# Fitting an antibody Fv to ribosomal protein uL24

How does an antibody grip a surface that offers few large side chains? This site on the large ribosomal subunit protein uL24 from Candidatus Berkelbacteria posed that problem. Its strands and loops mixed glycine, serine, proline and exposed backbone with scattered hydrophobic residues and flexible lysines.

Target sequence: MKLKKNDNIMVISGRDKGKTGLIERVFGDDNKIVIKGVALAKKHVKPSQKNPQGGIIEINQKISASNVMILCPSCGKPSKIAAKITEKGKNRVCKKCGASLEAVK

Starting Fv: VH: QVQLQQSGAELVKPGASVKISCKASGVTFTTGYMNWVKQRPGKGLEWIGQIRPGDGETNYNGKFKGKATLTADKSSSTAYMQLSSLSSEDSAVYFCARLPLGRGGRLDAYWGQGTSVTVSS VL: DIQMTQTTSSLSASLGDRVTISCRASQDVEILLNWYQQKPDGTVKLLIYYTSNLHSGVPSRFSGSGSGTDYSLTISNLEQEDIATYFCQQFEKNPWTFGGGTKLEIK

Here is the predicted structure of the unmutated complex.
């Protein structure tokens, strides 16, 4: 999985096409991600001792990583991720402009 | 609270240089890009370029190469734009801005208050 | 360079109206388009990014749409605080360029 938590992404297919958001969680084994505030589903929560009011809540669904593209912080474009080999390992770069996608501290 | 505080108005002579500052607070200065925009009355808005303070990477509008030089000082959380060889066409309000292209997925889009530069003979 | 055209430079409307501000690019900008508000005091704020994404803190009466070369900003239920100049901006191609602006006034 090339995508990481806190990457900014755009949804490129499905009902949420065009929406952007930050990756909250990555599920590498399933090639799935959760995006804060995107792919919301309604879930009926039945009353219980711990939650006596119950009701309908919105939850973030997992979506396929193949349905999103990273937004490059340099050029702003939705882009595929390329790898650049460095002495310290692989760095992710924007395939469109070559800018590093790694966090800068 | 994100705040971009720019330096004060400048009155300068043709041929001189000026350096405008933009101090960031309430945001991690080194992530993302600081952008600069020129506004002249009747001429609209022009994007000048951007700098990533963490490593100094810059991208310029080709029209402003040689006119503008973007730098940043991480220790003071301050971005700078130097304008060289000033002429009357450089008289404008200049903004620094964080645009919605944040690295690490943080979108903290905000504009400074603007710095007026007046070039007079 | 990609020219961004806002054909309406000034627009008068009444409180409560629905207004639409248009922006046309000289070539396809692939939804890489933002909308900004500049208040009379010169203060600039982001409204909409990537065509239709509402920036945090912006009232839901603002919305954006469009594709290709044609984009629009819609303000429903116009309020006094919406008096401002509105700019579109493309970032598909360097140099990033702005529309000429649409000044919104309340009659």
């Amino acid at each position: 999985m090339k995508l990481k938590k806190n990457d900014n992404i755009m949804v490129i297919s499905g009902r949420d096409k065009g929406k952007t958001g930050l990756i909250e969680r990555v599920f590498g084994d399933d090639n799935k991600i959760v995006i804060k505030g995107v792919a919301l589903a309604k879930k009926h929560v039945k009353p219980s001792q711990k939650n006596p009011q119950g009701g309908i809540i919105e939850i973030n669904q997992k979506i396929s990583a193949s349905n999103v593209m990273i937004l490059c912080p340099s050029c702003g474009k939705p882009s595929k991720i390329a790898a650049k080999i460095t002495e310290k390992g692989k760095n992710r770069v924007c395939k469109k402009c070559g800018a590093s996608l790694e966090a800068v501290k | 609270q994100v705040q971009l505080q720019q330096s004060g108005a400048e009155l300068v002579k043709p041929g001189a240089s000026v350096k405008i500052s933009c101090k960031a607070s309430g945001v991690t200065f080194t992530t993302g890009y600081m952008n600069w925009v020129k506004q002249r009355p009747g001429k609209g808005l022009e994007w000048i370029g951007q700098i990533r303070p963490g490593d100094g990477e810059t991208n310029y509008n080709g029209k402003f190469k040689g006119k503008a030089t973007l730098t940043a000082d991480k220790s003071s959380s301050t971005a700078y734009m130097q304008l060289s060889s000033l002429s009357s066409e450089d008289s404008a309000v200049y903004f620094c801005a964080r645009l919605p292209l944040g690295r690490g997925g943080r979108l903290d889009a905000y504009w400074g208050q603007g710095t007026s530069v007046t070039v007079s003979s | 360079d990609i020219q961004m055209t806002q054909t309406t430079s000034s627009l008068s409307a009444s409180l409560g109206d629905r207004v639409t501000i248009s922006c046309r690019a000289s070539q396809d900008v692939e939804i890489l388009l933002n909308w900004y508000q500049q208040k009379p005091d010169g203060t600039v704020k982001l409204l909409i990014y990537y065509t239709s994404n509402l920036h945090s803190g912006v009232p839901s009466r603002f919305s954006g749409s469009g594709s290709g070369t044609d984009y629009s900003l819609t303000i429903s239920n116009l309020e006094q605080e919406d008096i401002a100049t509105y700019f579109c901006q493309q970032f598909e191609k360097n140099p990033w360029t702005f529309g000429g602006g649409t000044k919104l006034e309340i009659k």

All structures and binding effects here were computed, so experiments might show something different. Numbering runs sequentially along each chain and follows no antibody scheme.

In the starting model, VH Tyr33, Gln50 and Asn59 gathered around target Ser74, while VH Leu101, VL Tyr50 and VL Phe91 covered target Gly76. VL Glu92 formed a salt bridge with target Lys77. Each mutant was compared with the parent sequence, meaning the best design up to that point.

## VH Gly104→Trp + VL Asn53→Arg

VH Gly104 in CDR-H3 only grazed target Leu22, and VL Asn53 in CDR-L2 hydrogen-bonded to the backbone of target Gly18 and Thr20. Modelling the pair suggested poorer binding, and the parent sequence stayed. No reliable pose emerged. Both substitutions added bulk, but neither could be blamed individually.

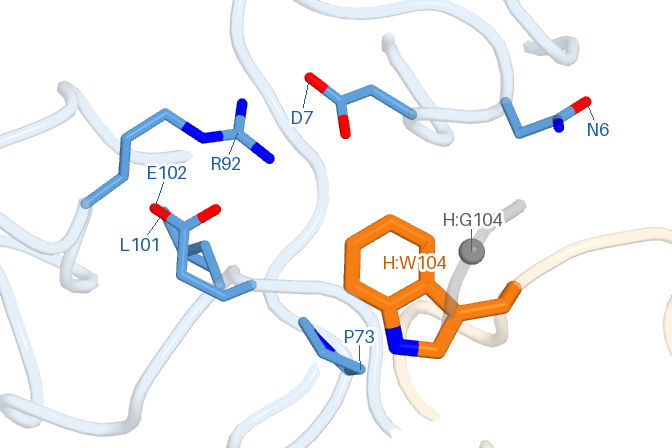
VH Gly104→Trp, with the old residue in gray, the new one in orange, and target Asn6, Asp7, Pro73, Arg92, Leu101 and Glu102 in blue. Each close-up shows one of several predicted models, with close polar atoms joined by dashes; the discussion ignores those that don't recur across predictions.

## VH Arg103→Ala

This CDR-H3 arginine hydrogen-bonded to the backbone of target Leu101 and rested against target Ala103. With alanine in its place, predicted binding appeared enhanced, and the mutant became the parent sequence.

The alanine made no lasting target contact, so contacts did not explain the gain. Possibly, ordering and desolvating a long cation beside a lysine-rich protein had cost more than its interactions repaid.

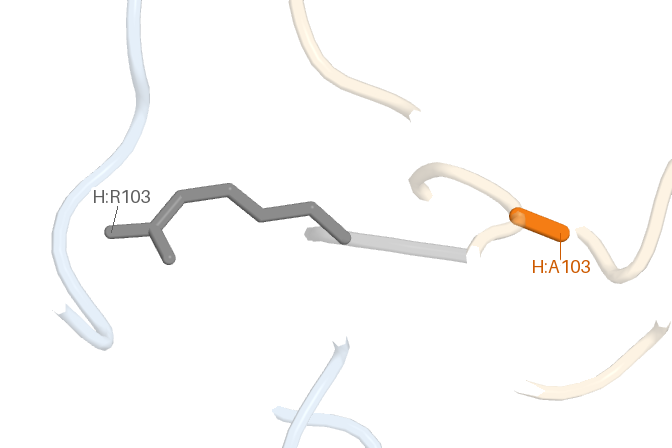
VH Arg103→Ala, with the old binder superimposed on the new pose and no target residue near enough to draw.

## VH Leu107→Lys + VL Asn53→Asp

VH Leu107 in CDR-H3 had no regular partner on the target, whereas VL Asn53 held the backbone of target Gly18 and Thr20. If tested, this mutant was expected to come out far behind the parent sequence, so it was dropped.

It could not be placed with confidence. Aspartate lacks the amide's hydrogen-bond donor and could repel backbone carbonyls, although the new lysine may also have disturbed CDR-H3.

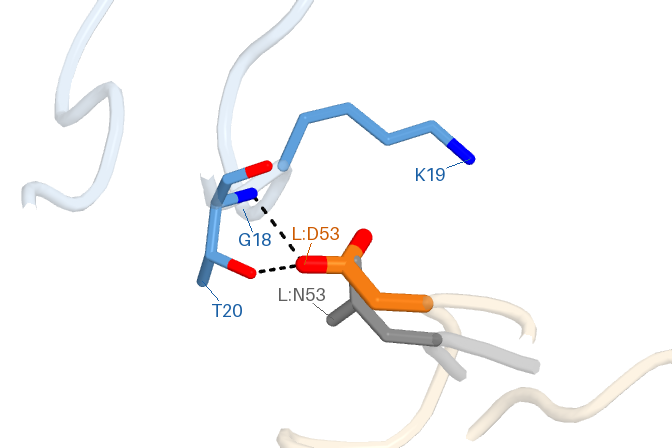
VL Asn53→Asp beside target Gly18, Lys19 and Thr20.

## VL His55→Ala

VL His55 in CDR-L2 made no persistent target contact. Against the target, the alanine mutant was predicted to perform on par with the parent sequence, and it was not kept. Alanine did not engage the target either, though VL Tyr49 gained contact with target Thr20. The imidazole probably contributed little to the interface.

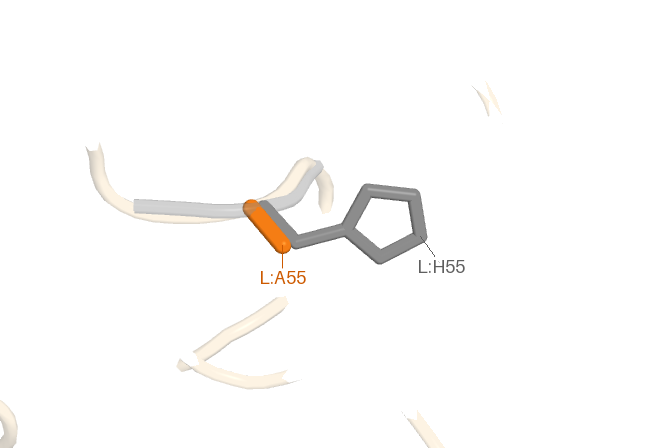
VL His55→Ala, with no target residue within drawing range.

## VH Tyr33→His

VH Tyr33 in CDR-H1 lay against target Pro73 and Ser74. The histidine mutant bound about as well in the model, leaving the parent sequence unchanged.

The smaller ring kept only the Ser74 contact. VH Arg52 gained a hydrogen bond to that serine, while both it and VH Asp55 lost their packing against target Val104. The new polar interaction may have offset the lost packing.

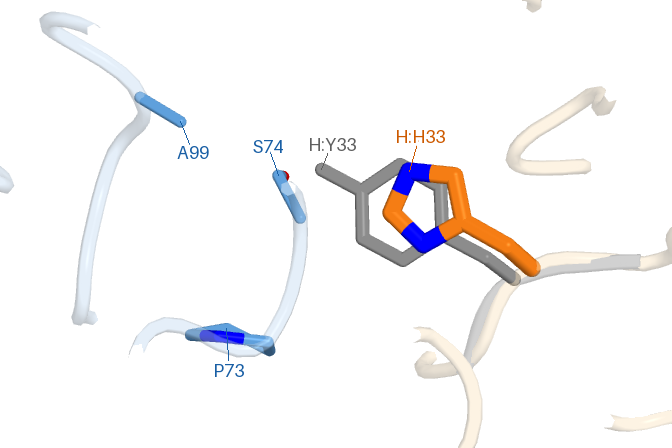
VH Tyr33→His with target Pro73, Ser74 and Ala99.

## VH Arg106→Trp + VL Tyr50→His

VH Arg106 in CDR-H3 merely brushed target Leu22. VL Tyr50 in CDR-L2 nestled among target Met10, Thr20, Leu71 and Gly76, and hydrogen-bonded to the glycine's backbone. The mutant was expected to show much weaker binding than the parent sequence and was discarded.

The model gave no dependable complex. Histidine probably could not both span that hydrophobic patch and reach the backbone, but its effect was not separated from the tryptophan's.

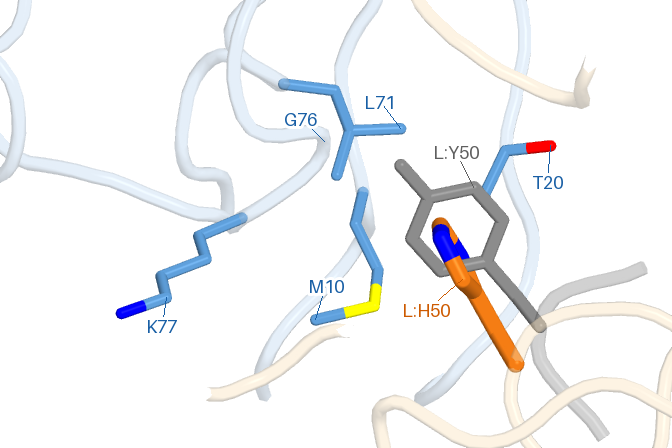
VL Tyr50→His with target Met10, Thr20, Leu71, Gly76 and Lys77.

## VH Thr30→Asp + VH Gln50→Leu

VH Thr30 in CDR-H1 touched target Lys105, and VH Gln50 in CDR-H2 hydrogen-bonded to both the backbone and side chain of target Ser74. Calculations on this pair suggested poorer binding, and neither substitution was retained.

VH Asp30 found no stable partner despite the nearby lysine, VH Leu50 hardly reached the serine, and VH Asp55 lost target Val104. Leucine's side chain cannot hydrogen-bond, which offered one plausible cause, though either substitution could have contributed.

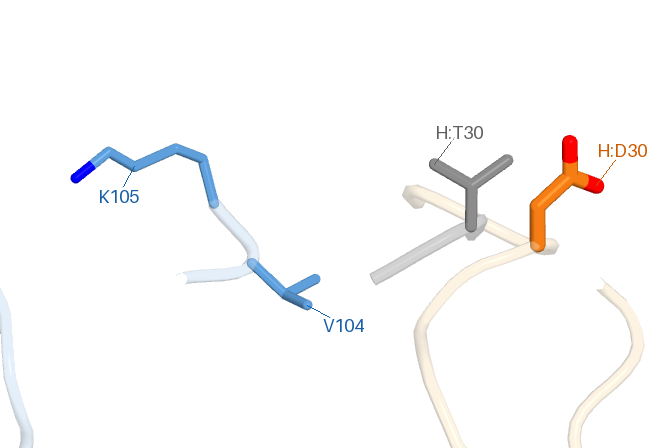
VH Thr30→Asp near target Val104 and Lys105.

## VL Asn53→Phe

Here the amide bonded to the backbone of target Gly18 and Thr20 was replaced on its own. In the presence of phenylalanine, modelled binding appeared greatly diminished, and asparagine stayed.

The ring leaned on target Gly18 without either hydrogen bond. VL Tyr49 picked up a bond to that glycine's backbone, but VL Ile31 lost target Met10, and VL Tyr50 traded packing on target Thr20 and Gly76 for Pro78. Replacing a small polar anchor with a bulky ring apparently shifted the neighbouring VL contacts too.

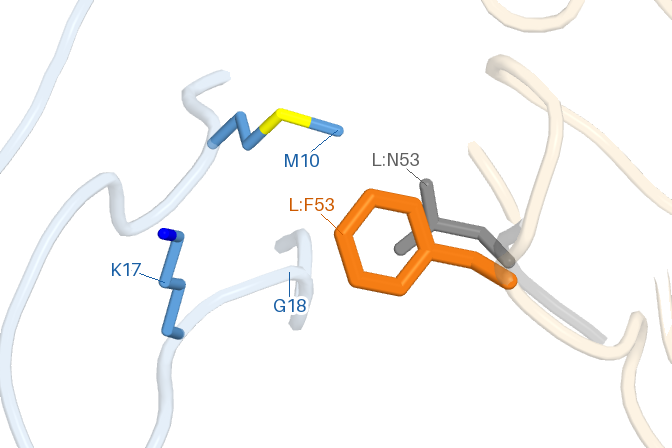
VL Asn53→Phe with target Met10, Lys17 and Gly18, the old binder overlaid on the new pose.

## VH Tyr33→Phe + VH Arg52→Tyr

VH Tyr33 covered target Pro73 and Ser74, while VH Arg52 in CDR-H2 lay against target Val104. In a test, this mutant was predicted to finish far behind the parent sequence, and it was set aside.

There was no trustworthy pose to explain why. The earlier tolerance of histidine at VH position 33 cast some suspicion on losing the arginine, but phenylalanine also lacks the polar group that histidine and tyrosine both offer.

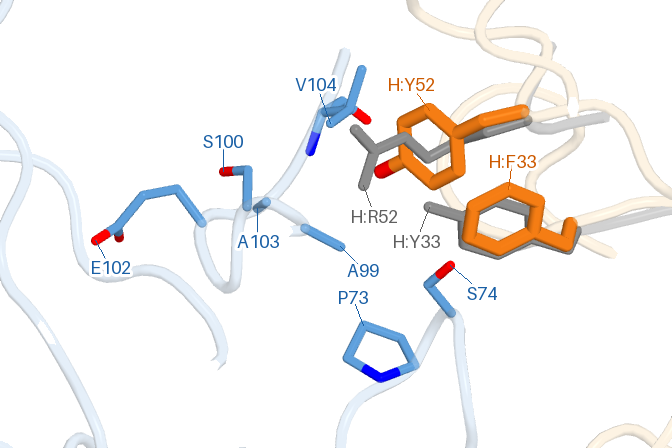
VH Tyr33→Phe + VH Arg52→Tyr overlaid on the earlier design's pose, with target Pro73, Ser74, Ala99, Ser100, Glu102, Ala103 and Val104.

## VL Phe91→Ser

VL Phe91 in CDR-L3 sat against target Gly76. Against the target, the serine mutant was computed to perform far worse than the parent sequence and was rejected.

Its placement was uncertain. Glycine lets a flat ring approach the backbone closely, and serine was probably too small and polar to fill that space.

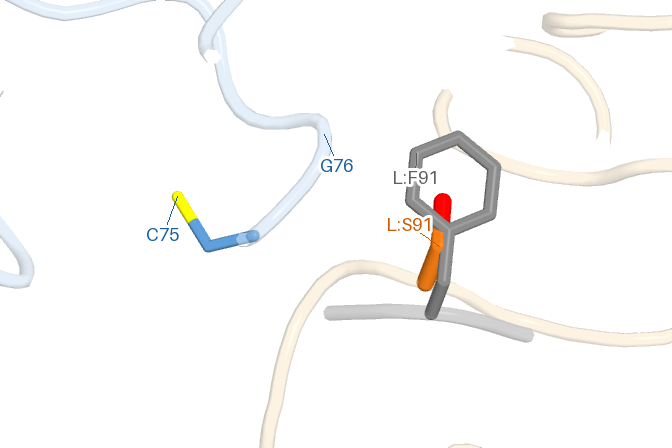
VL Phe91→Ser beside target Cys75 and Gly76.

## VH Thr30→Ile

VH Thr30, which rested on target Lys105, was exchanged for another β-branched residue. The mutant was predicted to bind worse, so threonine remained.

Isoleucine kept the lysine contact, but VH Asp55 lost target Val104. That loss had also occurred in the neutral VH Tyr33→His mutant, so it was an incomplete explanation. Threonine's size or hydroxyl may have suited this position better.

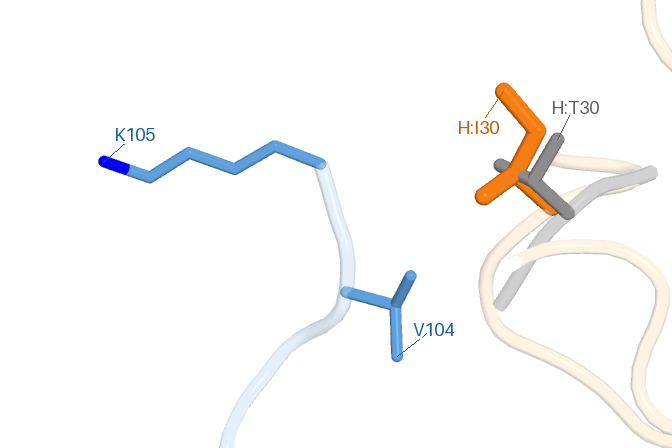
VH Thr30→Ile with target Val104 and Lys105.

## VH Thr28→Asp + VH Gly32→Pro

Neither of these CDR-H1 residues touched the target consistently. The mutant was expected to show stronger binding than the parent sequence and replaced it, with VH Ala103 carried along.

The new residues made no steady contact either, but their neighbours did. VH Thr30 and Thr31 both gained hydrogen bonds to the backbone of target Val104, and VH Thr31 also settled against target Ala103. Proline restricts a backbone that glycine leaves flexible, so it may have held the loop in a useful shape. The aspartate could also have helped, since neither was tried alone.

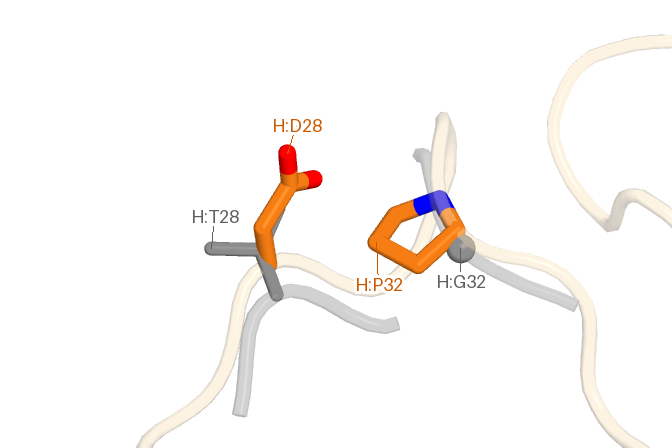
VH Thr28→Asp + VH Gly32→Pro, with no target residue close enough to show.

## VL Asn53→Phe + VL Lys93→Ser

VL Asn53 now packed against target Thr20 as well as making its backbone bonds, while VL Lys93 in CDR-L3 had no lasting target contact. Modelling suggested far poorer binding, and the parent sequence stood.

The phenylalanine touched target Lys17 and Gly18, and the serine stayed unengaged. VL Ile31 again lost target Met10, and VL Tyr50 lost packing on target Leu71 and Gly76. The resemblance to the single mutant pointed to phenylalanine as the likely cause.

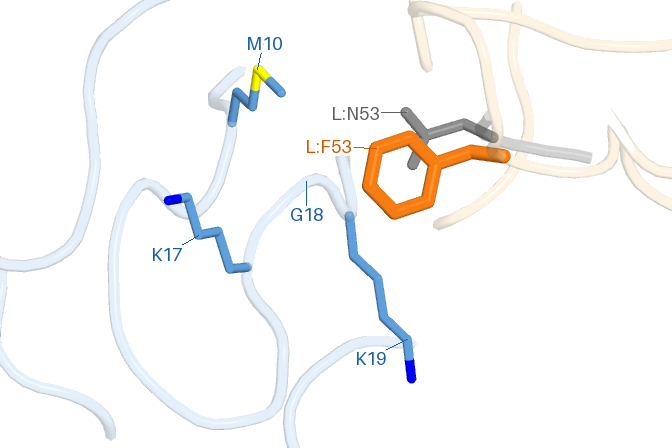
VL Asn53→Phe with target Met10, Lys17, Gly18 and Lys19, the old binder superimposed on the new pose.

## VH Thr31→Ile + VH Ala103→Arg

VH Thr31 contacted target Ala103 and bonded to the backbone of target Val104. VH Ala103, here reverted to arginine, had no steady partner. With both substitutions present, predicted binding appeared sharply diminished, and neither was kept.

No convincing pose was found. The mutant removed a hydroxyl and undid an earlier gain, so both changes may have mattered.

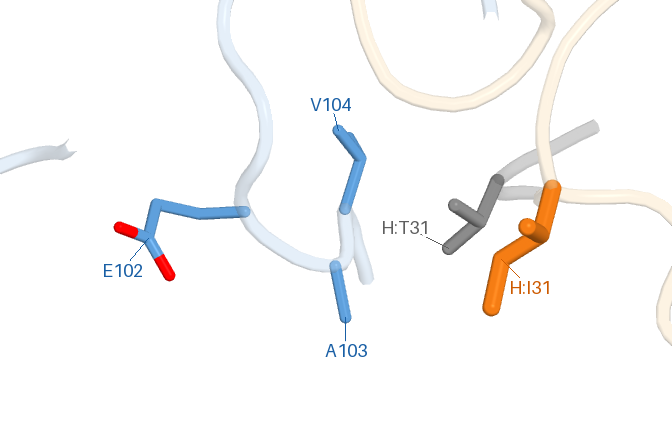
VH Thr31→Ile overlaid on the earlier design's pose, with target Glu102, Ala103 and Val104.

## VH Thr31→Ile

The same threonine, with its contacts to target Ala103 and Val104, was then changed alone. If tested, this mutant was expected to trail the parent sequence, which was retained.

Isoleucine only skimmed target Val104, and both it and VH Thr30 lacked the hydrogen bonds to that residue's backbone. The two threonines therefore seemed to work together. The milder decline than in the double mutant fitted an additional penalty from VH Arg103.

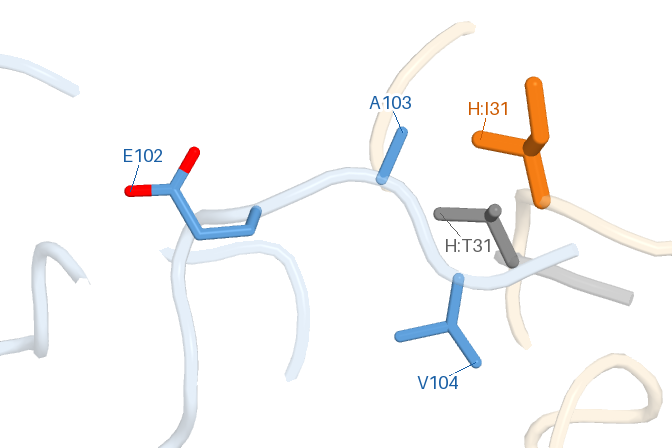
VH Thr31→Ile beside target Glu102, Ala103 and Val104.

## VH Thr28→Asp + VH Gly32→Pro + VH Arg103→Ala

The best design carried these three substitutions and an unchanged VL. Its predicted binding was far better than that of the starting Fv, with moderate confidence in the modelled interface.

Final Fv: VH: QVQLQQSGAELVKPGASVKISCKASGVDFTTPYMNWVKQRPGKGLEWIGQIRPGDGETNYNGKFKGKATLTADKSSSTAYMQLSSLSSEDSAVYFCARLPLGAGGRLDAYWGQGTSVTVSS VL: DIQMTQTTSSLSASLGDRVTISCRASQDVEILLNWYQQKPDGTVKLLIYYTSNLHSGVPSRFSGSGSGTDYSLTISNLEQEDIATYFCQQFEKNPWTFGGGTKLEIK

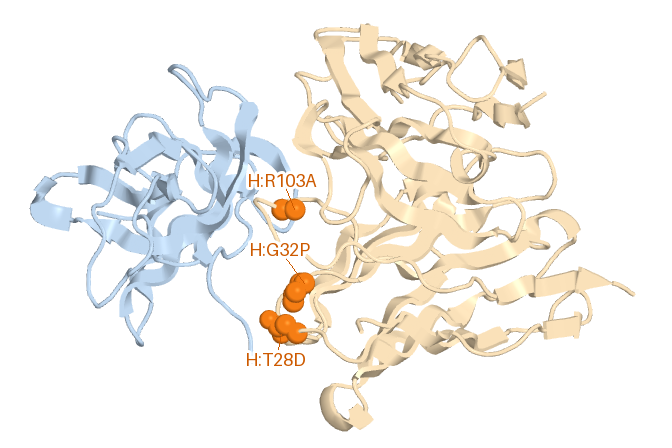
The whole final complex, with the target in pale blue, the binder in pale orange and the side chains changed from the start as orange spheres.

## What this target wanted from a binder

The predictions favored compact polar side chains facing exposed backbone: VL Asn53 at target Gly18 and Thr20, and VH Thr30 and Thr31 at target Val104. Around target Gly76 they favored aromatic rings, namely VL Phe91 and, on less direct evidence, VL Tyr50. The best design also kept VH Gln50 and Asn59 bonded to target Ser74, and VL Glu92 paired with target Lys77. VH position 33 accepted tyrosine or histidine.

Away from direct contact, the models preferred alanine to arginine at VH position 103, and VH Asp28 together with Pro32. They argued against replacing the polar anchors with hydrophobic residues, even similarly shaped ones, and against shrinking the rings over target Gly76.